# Antibody variants against a bacterial toxin

The target was a bacterial toxin, or possibly one domain of it.

Target sequence: MTGPEIEFEWDDAKSDACFEERGFDFEYAAQIFLGPVLQKPDDRKEYGEPRIRAAGLIEGIPFMVVYTVRGTCLRIISARKMHRKEWIKWQN

Starting antibody Fv: VH: QVQLQQSGPRLVRPSQTLSLTCAISGDSVDSDSGEWSWIRQSPSRGLEWLGRTLYFFKWFDDYAVSVKSRITVNPDTSRNQFTLQLNSVTPEDTALYYCARGPGYRRRVFGGLDYWGQGTLVTVSS VL: QSALTQPASVSGSPGQSITISCTGTSSKKPRIFKVSWYQQHPDKAPKVLLYEVSKRPSGVSSRFSGSKSGNTASLTISGLQAEDQADYHCSSPFPGMPGVFGGGTKLTVL

A model of the two together, with the target as the first chain:
Amino acid sequence: MTGPEIEFEWDDAKSDACFEERGFDFEYAAQIFLGPVLQKPDDRKEYGEPRIRAAGLIEGIPFMVVYTVRGTCLRIISARKMHRKEWIKWQN
Amino acid sequence: QVQLQQSGPRLVRPSQTLSLTCAISGDSVDSDSGEWSWIRQSPSRGLEWLGRTLYFFKWFDDYAVSVKSRITVNPDTSRNQFTLQLNSVTPEDTALYYCARGPGYRRRVFGGLDYWGQGTLVTVSS
Amino acid sequence: QSALTQPASVSGSPGQSITISCTGTSSKKPRIFKVSWYQQHPDKAPKVLLYEVSKRPSGVSSRFSGSKSGNTASLTISGLQAEDQADYHCSSPFPGMPGVFGGGTKLTVL
């Protein structure tokens, strides 16, 4: 049996907007899931479905990805670079 | 340079636990620049990644789904080594076992097992 | 069955170029696909040739090159030499699994 493959999904318009505004798209940000991630529930609001905040590195640069699980996919909702002080705080 | 030296028994009976050790020189098992994996190879399944351990502000472990219920990979910082324990073995676990170092999470690369142990052929048989 | 499909064997003559493919499971959804390649001579441990599709570690000949198109990565060996006769394995990371291996390809130098 082969290992699990994780597929992603996202709103293409949101990914394109992220690219235009921040210089990377959701496909790029998904790379945090190739290594260890620090995860916390996103309980800042009632979202109607569970959301998860994941912090990880891409080429040494910390990123935050918010996602939800949809069947066998991770649906990426948003992504941004993390400030260094925020990244340090998240490691504790 | 980095060297990985394997040790452990070469014959294990069915239902017992397979235990192998990988001693590291030229690097540290708790270095945040490395990850430490076990891989096995058999004619029927080829190369099969089993699990890894790495240090990134804490220890993280990941295991292949096929063995997740039976496997543990343990670092030992005092001896600078890491071990494989695979419980409840069957003849299907007969394989050539390797330990290997991969790039740690802080390195700017993904993939690439750059240093391998010499290999240990483990036979599971009555 | 491996999630990465390689041809079982390829062959070539000295001086020729050959290409070995590594294909992940077909999907219309986005996914991460970054491939490493390993060379394995008989009775030896694998040796990394390429990582992140096309990057060569120090000491690996530039005769080994890599590329990717969609869900297929390729290893190209140019100027084929007798010592290139070996097994070749591809590997790709997946979340929670830092390496999933292909089935391997036996290269015969004629």
């Amino acid at each position: 049996m082969t290992g699990p493959e994780i597929e992603f999904e996202w709103d293409d318009a949101k990914s394109d907007a992220c690219f235009e505004e921040r210089g990377f798209d959701f496909e790029y940000a998904a790379q945090i899931f190739l290594g260890p991630v620090l995860q916390k529930p996103d309980d800042r609001k009632e979202y109607g479905e569970p959301r998860i905040r994941a912090a990880g590195l891409i080429e040494g640069i910390p990123f935050m990805v918010v996602y939800t699980v949809r069947g066998t996919c991770l649906r990426i909702i948003s992504a941004r670079k993390m400030h260094r002080k925020e990244w340090i705080k998240w490691q504790n | 340079q980095v060297q990985l030296q394997q040790s452990g028994p070469r014959l294990v009976r069915p239902s017992q636990t397979l235990s192998l050790t990988c001693a590291i020189s030229g690097d540290s098992v708790d270095s945040d620049s490395g990850e430490w994996s076990w891989i096995r190879q058999s004619p029927s399944r080829g190369l099969e990644w089993l699990g890894r351990t790495l240090y990134f502000f804490k220890w993280f472990d990941d295991y292949a789904v096929s063995v997740k219920s039976r496997i543990t990979v343990n670092p030992d910082t005092s001896r600078n080594q890491f071990t494989l324990q695979l419980n409840s073995v069957t003849p299907e676990d007969t394989a050539l076992y390797y330990c290997a170092r991969g790039p740690g999470y802080r390195r700017r690369v993904f993939g690439g097992l750059d240093y391998w142990g010499q290999g240990t052929l483990v036979t599971v048989s009555s | 069955q491996s999630a990465l499909t390689q041809p079982a064997s390829v062959s070539g003559s000295p001086g020729q170029s050959i290409t070995i493919s590594c294909t992940g499971t077909s999907s219309k959804k986005p996914r991460i696909f970054k491939v490493s390649w390993y060379q394995q001579h008989p009775d030896k441990a694998p040796k990394v040739l390429l990582y992140e599709v096309s990057k060569r570690p120090s000491g690996v000949s530039s005769r080994f090159s890599g590329s990717k198109s969609g869900n297929t990565a390729s290893l190209t060996i140019s100027g084929l030499q007798a010592e290139d006769q070996a097994d070749y394995h591809c590997s790709s990371p997946f979340p929670g699994m830092p390496g999933v291996f292909g089935g391997g390809t036996k290269l015969t130098v004629l």

All structures and outcomes below reflect how a computational model saw the interface, and none was measured in a laboratory.

## The light-chain loops, CDR-H2 and CDR-H3

Round 1 made the edit light Lys29→Val in CDR-L1 (numbering is sequential along each chain), and the modelled interface deteriorated. A long, cationic side chain became short and hydrophobic, but neither design could be placed reliably on the target, so no contact explained the result. The starting design remained the incumbent.

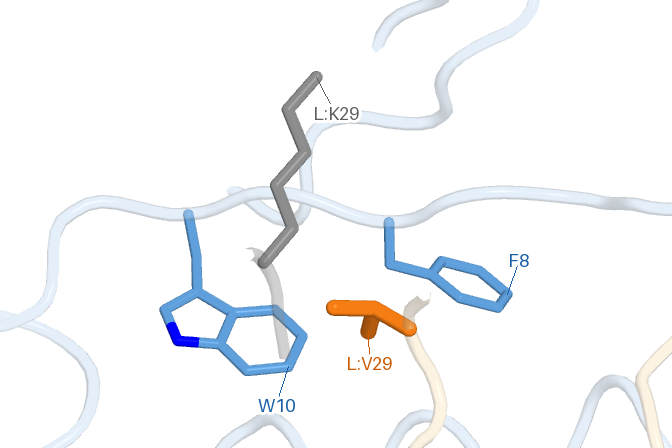
Light Lys29→Val near target Phe8 and Trp10, with the old binder overlaid on the new pose, the old side chain gray, the new one orange and target residues blue. These views use one predicted model apiece and draw its polar contacts as dashes; the description keeps to bonds found in a majority of the models.

Round 2 combined light Ser27→Lys, Pro30→Asn and Lys34→His, all in CDR-L1, and the predicted interface deteriorated. Relocating a positive charge and removing a rigid proline still left the antibody without a dependable pose.

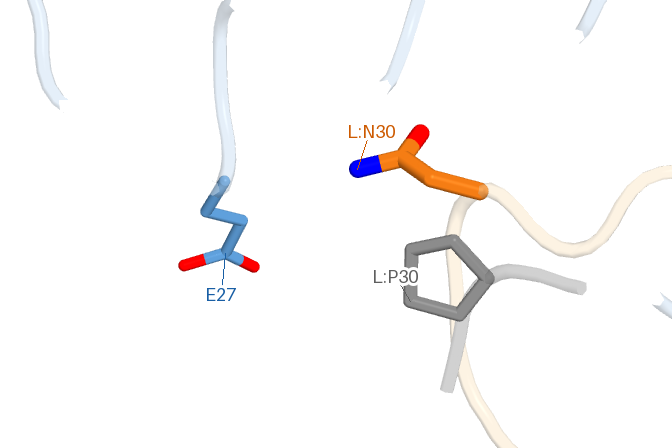
Light Pro30→Asn near target Glu27, with the old binder overlaid on the new pose.

With heavy Tyr105→Ile in round 3, the modelled interface also deteriorated. CDR-H3 gave up an aromatic ring and a hydroxyl, although the docking was too uncertain to identify a partner for either.

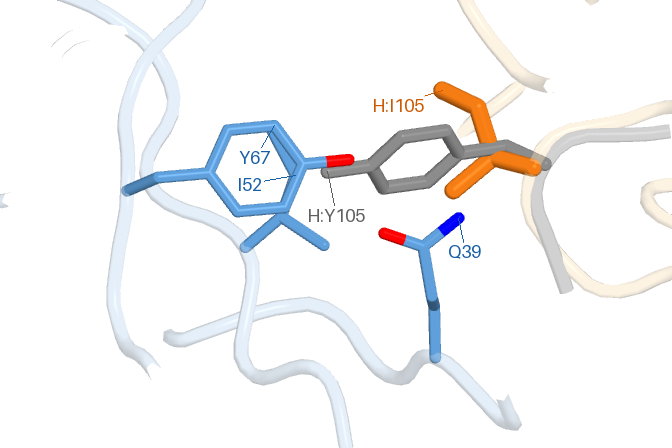
Heavy Tyr105→Ile near target Gln39, Ile52 and Tyr67, with the old binder overlaid on the new pose.

Round 4 introduced heavy Arg108→Ser with light Pro30→Gly and Pro93→Ala, and the model showed a deterioration. Side chains shrank in CDR-H3, CDR-L1 and CDR-L3 at once, and the placement remained unresolved.

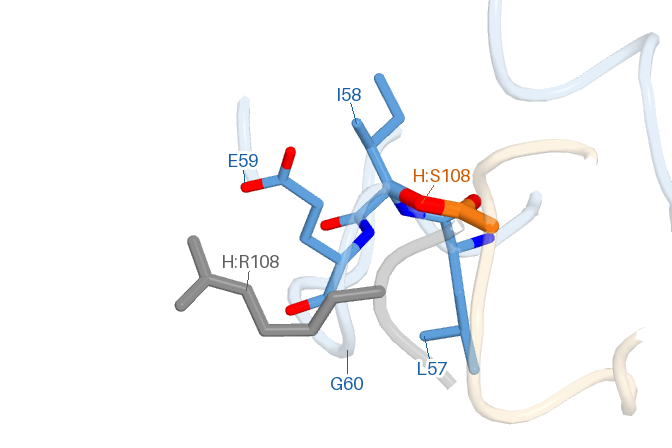
Heavy Arg108→Ser near target Leu57 to Gly60, with the old binder overlaid on the new pose.

In round 5, heavy Phe60→Arg made the predicted interface deteriorate. A charge replaced an aromatic ring in CDR-H2, again without a trustworthy pose to interpret.

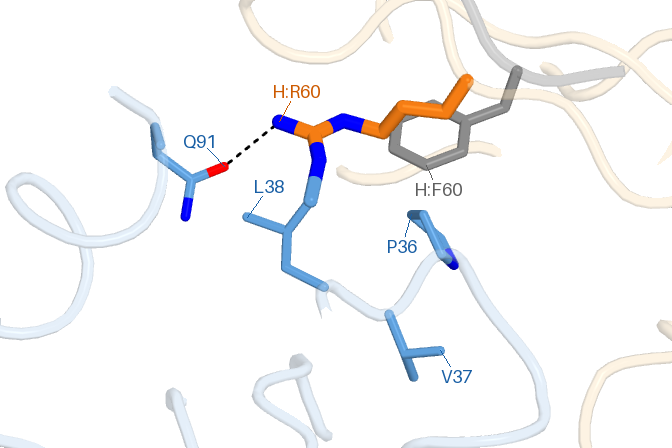
Heavy Phe60→Arg near target Pro36, Val37, Leu38 and Gln91.

Round 6 paired light Arg31→Ser with light Pro95→Gln, and the modelled interface deteriorated. Both edits installed neutral polar side chains, in CDR-L1 and CDR-L3 respectively, but no contacts could be assigned. The starting design was still the incumbent.

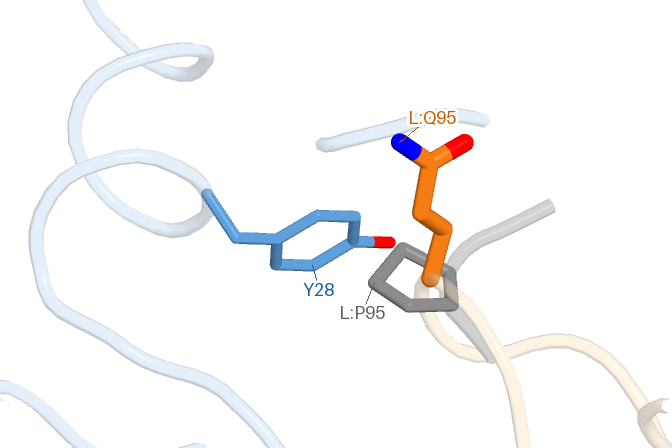
Light Pro95→Gln near target Tyr28, with the old binder overlaid on the new pose.

Round 7 paired heavy Phe56→Met with light Pro30→Tyr, and the modelled interface improved. The antibody now adopted a well-defined pose, with heavy Met56 of CDR-H2 resting against target Leu57 and Trp87. Light Tyr30 formed a main-chain hydrogen bond with target Phe8, a strand residue, lay against target Phe8 and Trp10, and hydrogen-bonded to target Asp12.

Proline has no backbone NH, so replacing it may have helped CDR-L1 pair with that strand. This could not be the whole explanation, since Asn and Gly at light 30 had yielded no reliable pose alongside other edits. Both of this round's edits were carried forward.

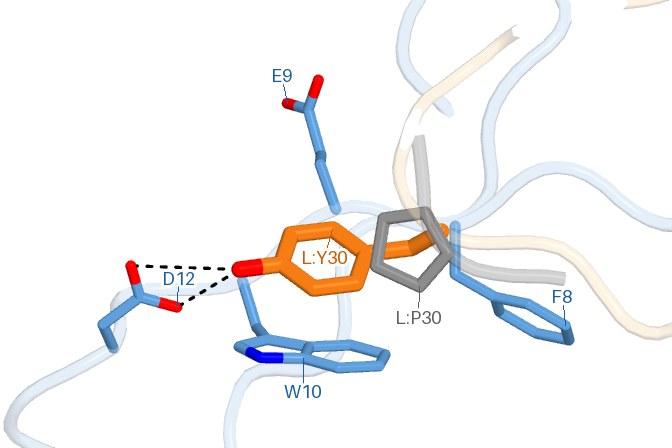
Light Pro30→Tyr near target Phe8, Glu9, Trp10 and Asp12.

Round 8 applied heavy Met56→Phe with light Tyr30→Lys and Arg31→Lys, and the predicted interface held level. Heavy Phe56 touched the same two residues as methionine had. Light Lys30 kept the main-chain bond and both aromatic neighbours, and formed a salt bridge with target Asp12. Whereas light Arg31 had simply rested against target Glu5, Lys31 paired with its charge and also touched target Glu7.

The pose shifted, and light Ser27 and Lys29 replaced light Lys28 at target Glu7, with Lys29 also bridging to target Glu9. Heavy Tyr105 lost its main-chain bond to target Gly60. These changes may have offset one another, and neither heavy Met56 nor a ring at light 30 appeared essential for docking. The incumbent was retained.

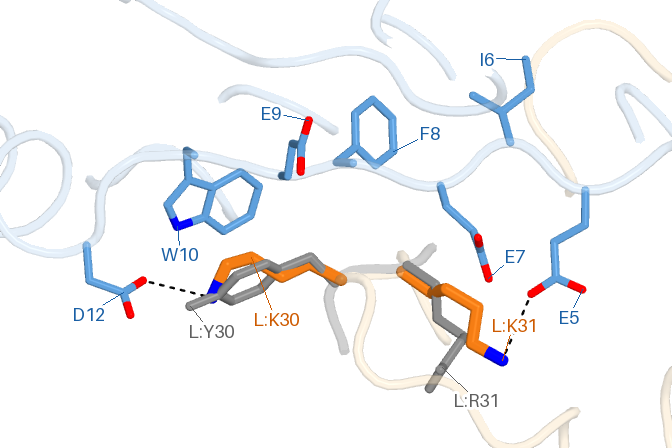
Light Tyr30→Lys and Arg31→Lys near target Glu5 to Trp10 and Asp12.

## CDR-H3 and CDR-L3

In round 9, heavy Val109→Trp came with light Gly96→Pro and Met97→Asn, and the modelled interface improved. None of the old residues had touched the target consistently. Of the new ones, only light Pro96 grazed it, at target Pro4. The pose moved, also bringing the framework residue heavy Val65 against target Pro4. These sparse contacts did not explain the gain or single out an edit, and all three entered the incumbent.

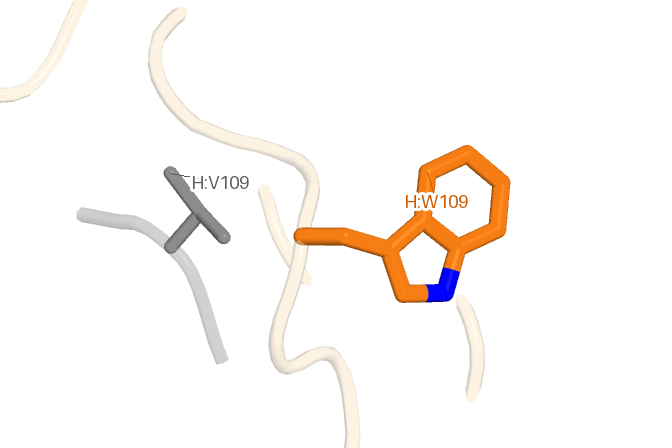
Heavy Val109→Trp, with the old binder overlaid on the new pose and no target residue near enough to draw.

Round 10 made heavy Arg108→Ser alone, and the predicted interface improved. Both side chains lay against target Glu59, and the arginine had formed no salt bridge there despite its charge. Heavy Val65 lost its contact with target Pro4. A smaller residue may have let CDR-H3 settle more comfortably in this pose, although the same edit had brought no evident benefit in round 4, with different companions in the starting design. The serine was carried forward.

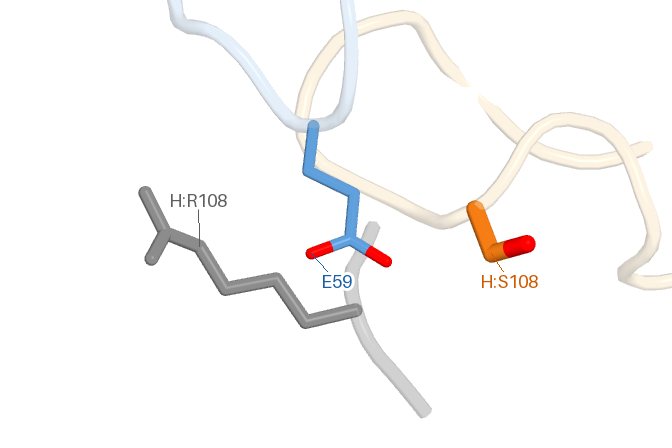
Heavy Arg108→Ser near target Glu59, with the old binder overlaid on the new pose.

After heavy Trp109→Leu in round 11, the modelled interface deteriorated. Although it had lacked a steady partner in round 9, the tryptophan now covered target Leu34, Gly35 and Pro36 in the incumbent and hydrogen-bonded to the backbone of target Leu57. Leucine reached only target Leu34, and heavy Phe57 lost contact with target Trp87. The site therefore seemed to favor the broad ring and NH donor of an indole, which both leucine and the original valine lack.

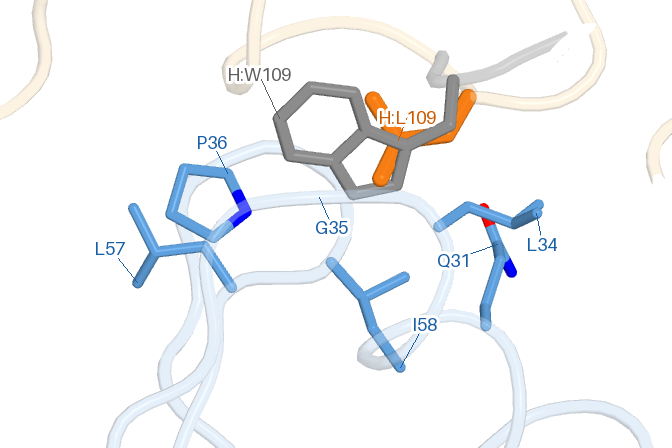
Heavy Trp109→Leu near target Gln31, Leu34 to Pro36, Leu57 and Ile58.

## The surface around target Leu34

Round 12 combined heavy Arg52→Gly and Phe110→Ile, and the predicted interface deteriorated sharply. In the incumbent, heavy Arg52 of CDR-H2 hydrogen-bonded to the backbone of target Leu34, while heavy Phe110 of CDR-H3 lay against target Gln31 and Leu34. The variant had no reliable pose. Glycine cannot supply that side-chain bond and isoleucine offers no flat ring, so either loss could have been responsible.

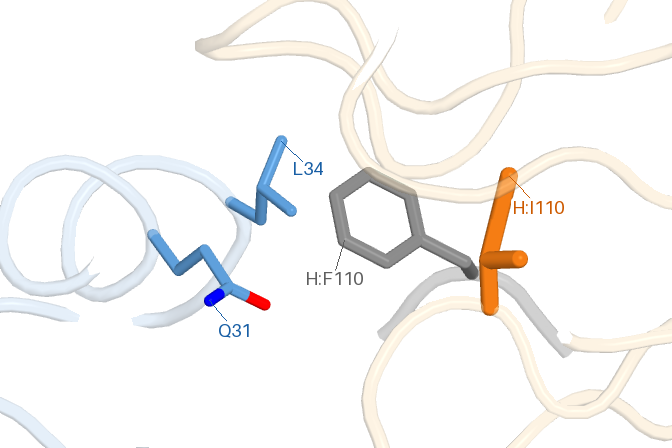
Heavy Phe110→Ile near target Gln31 and Leu34.

Light Pro95→Val, the only edit in round 13, produced a large deterioration in the model. The CDR-L3 proline had nestled among target Ile6, Phe8, Phe33 and Leu34, and with valine the docking became uncertain. Because valine is also nonpolar and similar in size, this hydrophobic patch probably relied on the shape of the proline ring or on the loop conformation it imposed.

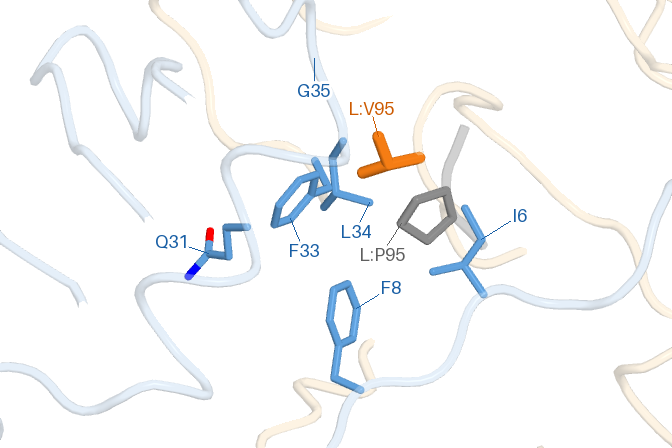
Light Pro95→Val near target Ile6, Phe8, Phe33 and Leu34, with the variant overlaid on the earlier design's pose.

## CDR-H2, CDR-H3 and the strand facing CDR-L1

Round 14 introduced heavy Leu54→Asn, heavy Tyr105→Phe and light Arg31→His, and the modelled interface deteriorated markedly. Heavy Leu54 had rested on target Pro36, whereas the polar asparagine found no stable partner. Heavy Tyr105 had touched target Leu57 and shared a main-chain bond with target Gly60, but in the shifted pose Phe105 met target Pro41 and Ile52. Light Arg31 had formed salt bridges with target Glu5 and Glu7, while histidine, which is usually uncharged, merely touched Glu5.

Heavy Phe57, Val65 and Ser108 also parted from target Trp87, Gly3 and Glu59, respectively. Lost packing and lost charge pairing may both have contributed, but the edits could not be separated.

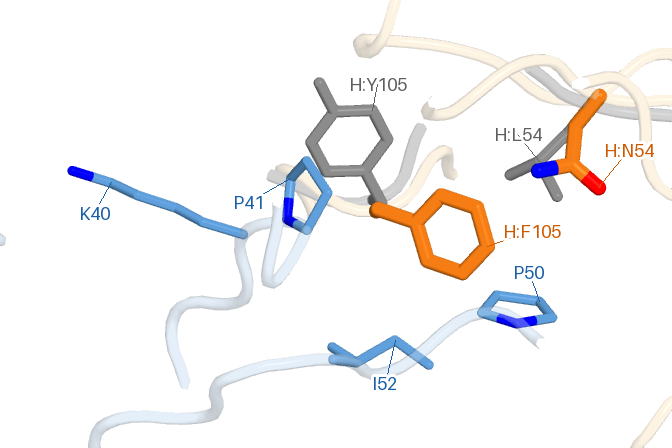
Heavy Tyr105→Phe and Leu54→Asn with target Lys40, Pro41, Pro50 and Ile52, the old binder overlaid on the new pose.

With heavy Phe57→Ser and light Ser27→His in round 15, the predicted interface deteriorated severely. Heavy Phe57 had contacted target Leu38, Trp87 and Gln91, and light Ser27 had hydrogen-bonded to target Glu7. No dependable pose remained. Serine probably could not fill the space left by the ring, although the bulkier histidine might also have disturbed CDR-L1.

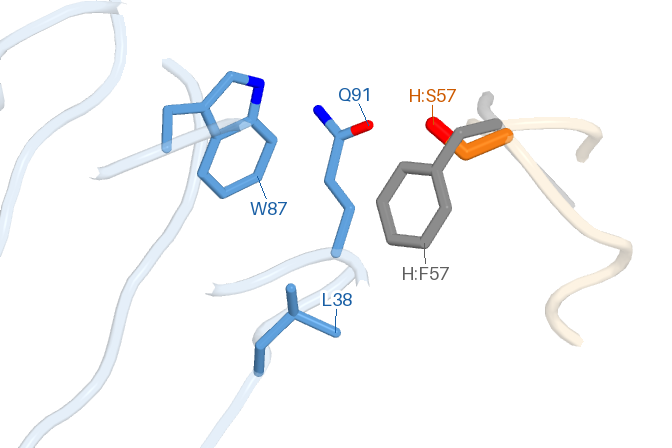
Heavy Phe57→Ser near target Leu38, Trp87 and Gln91, with the variant overlaid on the earlier design's pose.

Round 16 joined heavy Arg52→Trp to light Lys29→Asn and Tyr30→Trp, and the modelled interface deteriorated steeply. Heavy Arg52 had bonded to the backbone of target Leu34. Light Lys29 had lain along target Glu7 and Cys73 and formed a salt bridge with target Glu9. Light Tyr30, still engaging target Phe8 and Trp10, had by then acquired packing and a hydrogen bond with target Glu27. The variant could not be placed with confidence, perhaps because of the two bulky indoles, the two lost positive charges, or both.

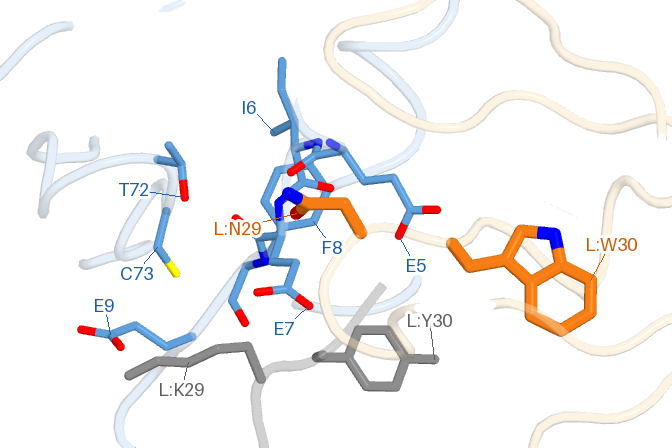
Light Tyr30→Trp and Lys29→Asn near target Glu5 to Glu9, Thr72 and Cys73, with the variant overlaid on the earlier design's pose.

## The whole interface

The best design was that of round 10, whose modelled interface was greatly improved over the start. It carried heavy Phe56→Met, Arg108→Ser and Val109→Trp, with light Pro30→Tyr, Gly96→Pro and Met97→Asn.

Final sequence: VH: QVQLQQSGPRLVRPSQTLSLTCAISGDSVDSDSGEWSWIRQSPSRGLEWLGRTLYMFKWFDDYAVSVKSRITVNPDTSRNQFTLQLNSVTPEDTALYYCARGPGYRRSWFGGLDYWGQGTLVTVSS VL: QSALTQPASVSGSPGQSITISCTGTSSKKYRIFKVSWYQQHPDKAPKVLLYEVSKRPSGVSSRFSGSKSGNTASLTISGLQAEDQADYHCSSPFPPNPGVFGGGTKLTVL

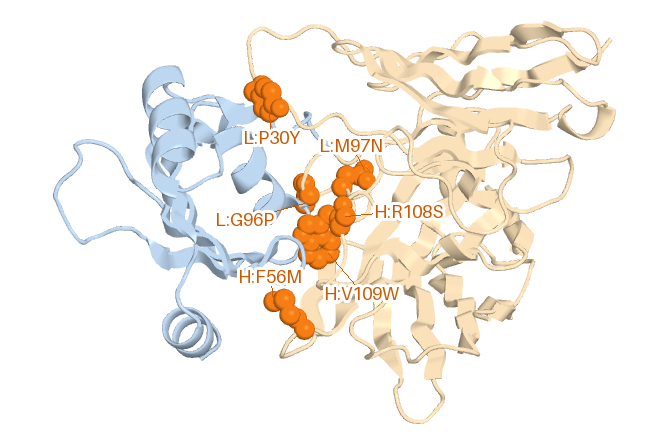
The whole final complex, with the target pale blue, the binder pale orange and side chains that differ from the start as orange spheres.

The predictions favored close, ring-shaped packing around target Leu34. The clearest evidence, from single edits, supported proline at light 95 and tryptophan at heavy 109, along with a small serine at heavy 108. Contacts and combined edits also pointed to a long hydrogen-bond donor at heavy 52, an aromatic ring at heavy 110, and nonpolar side chains at heavy 54, 56, 57 and 60 over target Pro36, Leu38, Leu57 and Trp87.

Along the target's acidic N-terminal stretch, the predictions favored a residue at light 30 that paired with the backbone of target Phe8, as Tyr and Lys both did. Positive charges at light 29 and 31 complemented target Glu5, Glu7 and Glu9. The changes to avoid were aliphatic substitutes for light Pro95 or heavy Trp109 and, less certainly, replacing heavy Arg52, making the CDR-H2 packing residues polar, or neutralizing those CDR-L1 charges.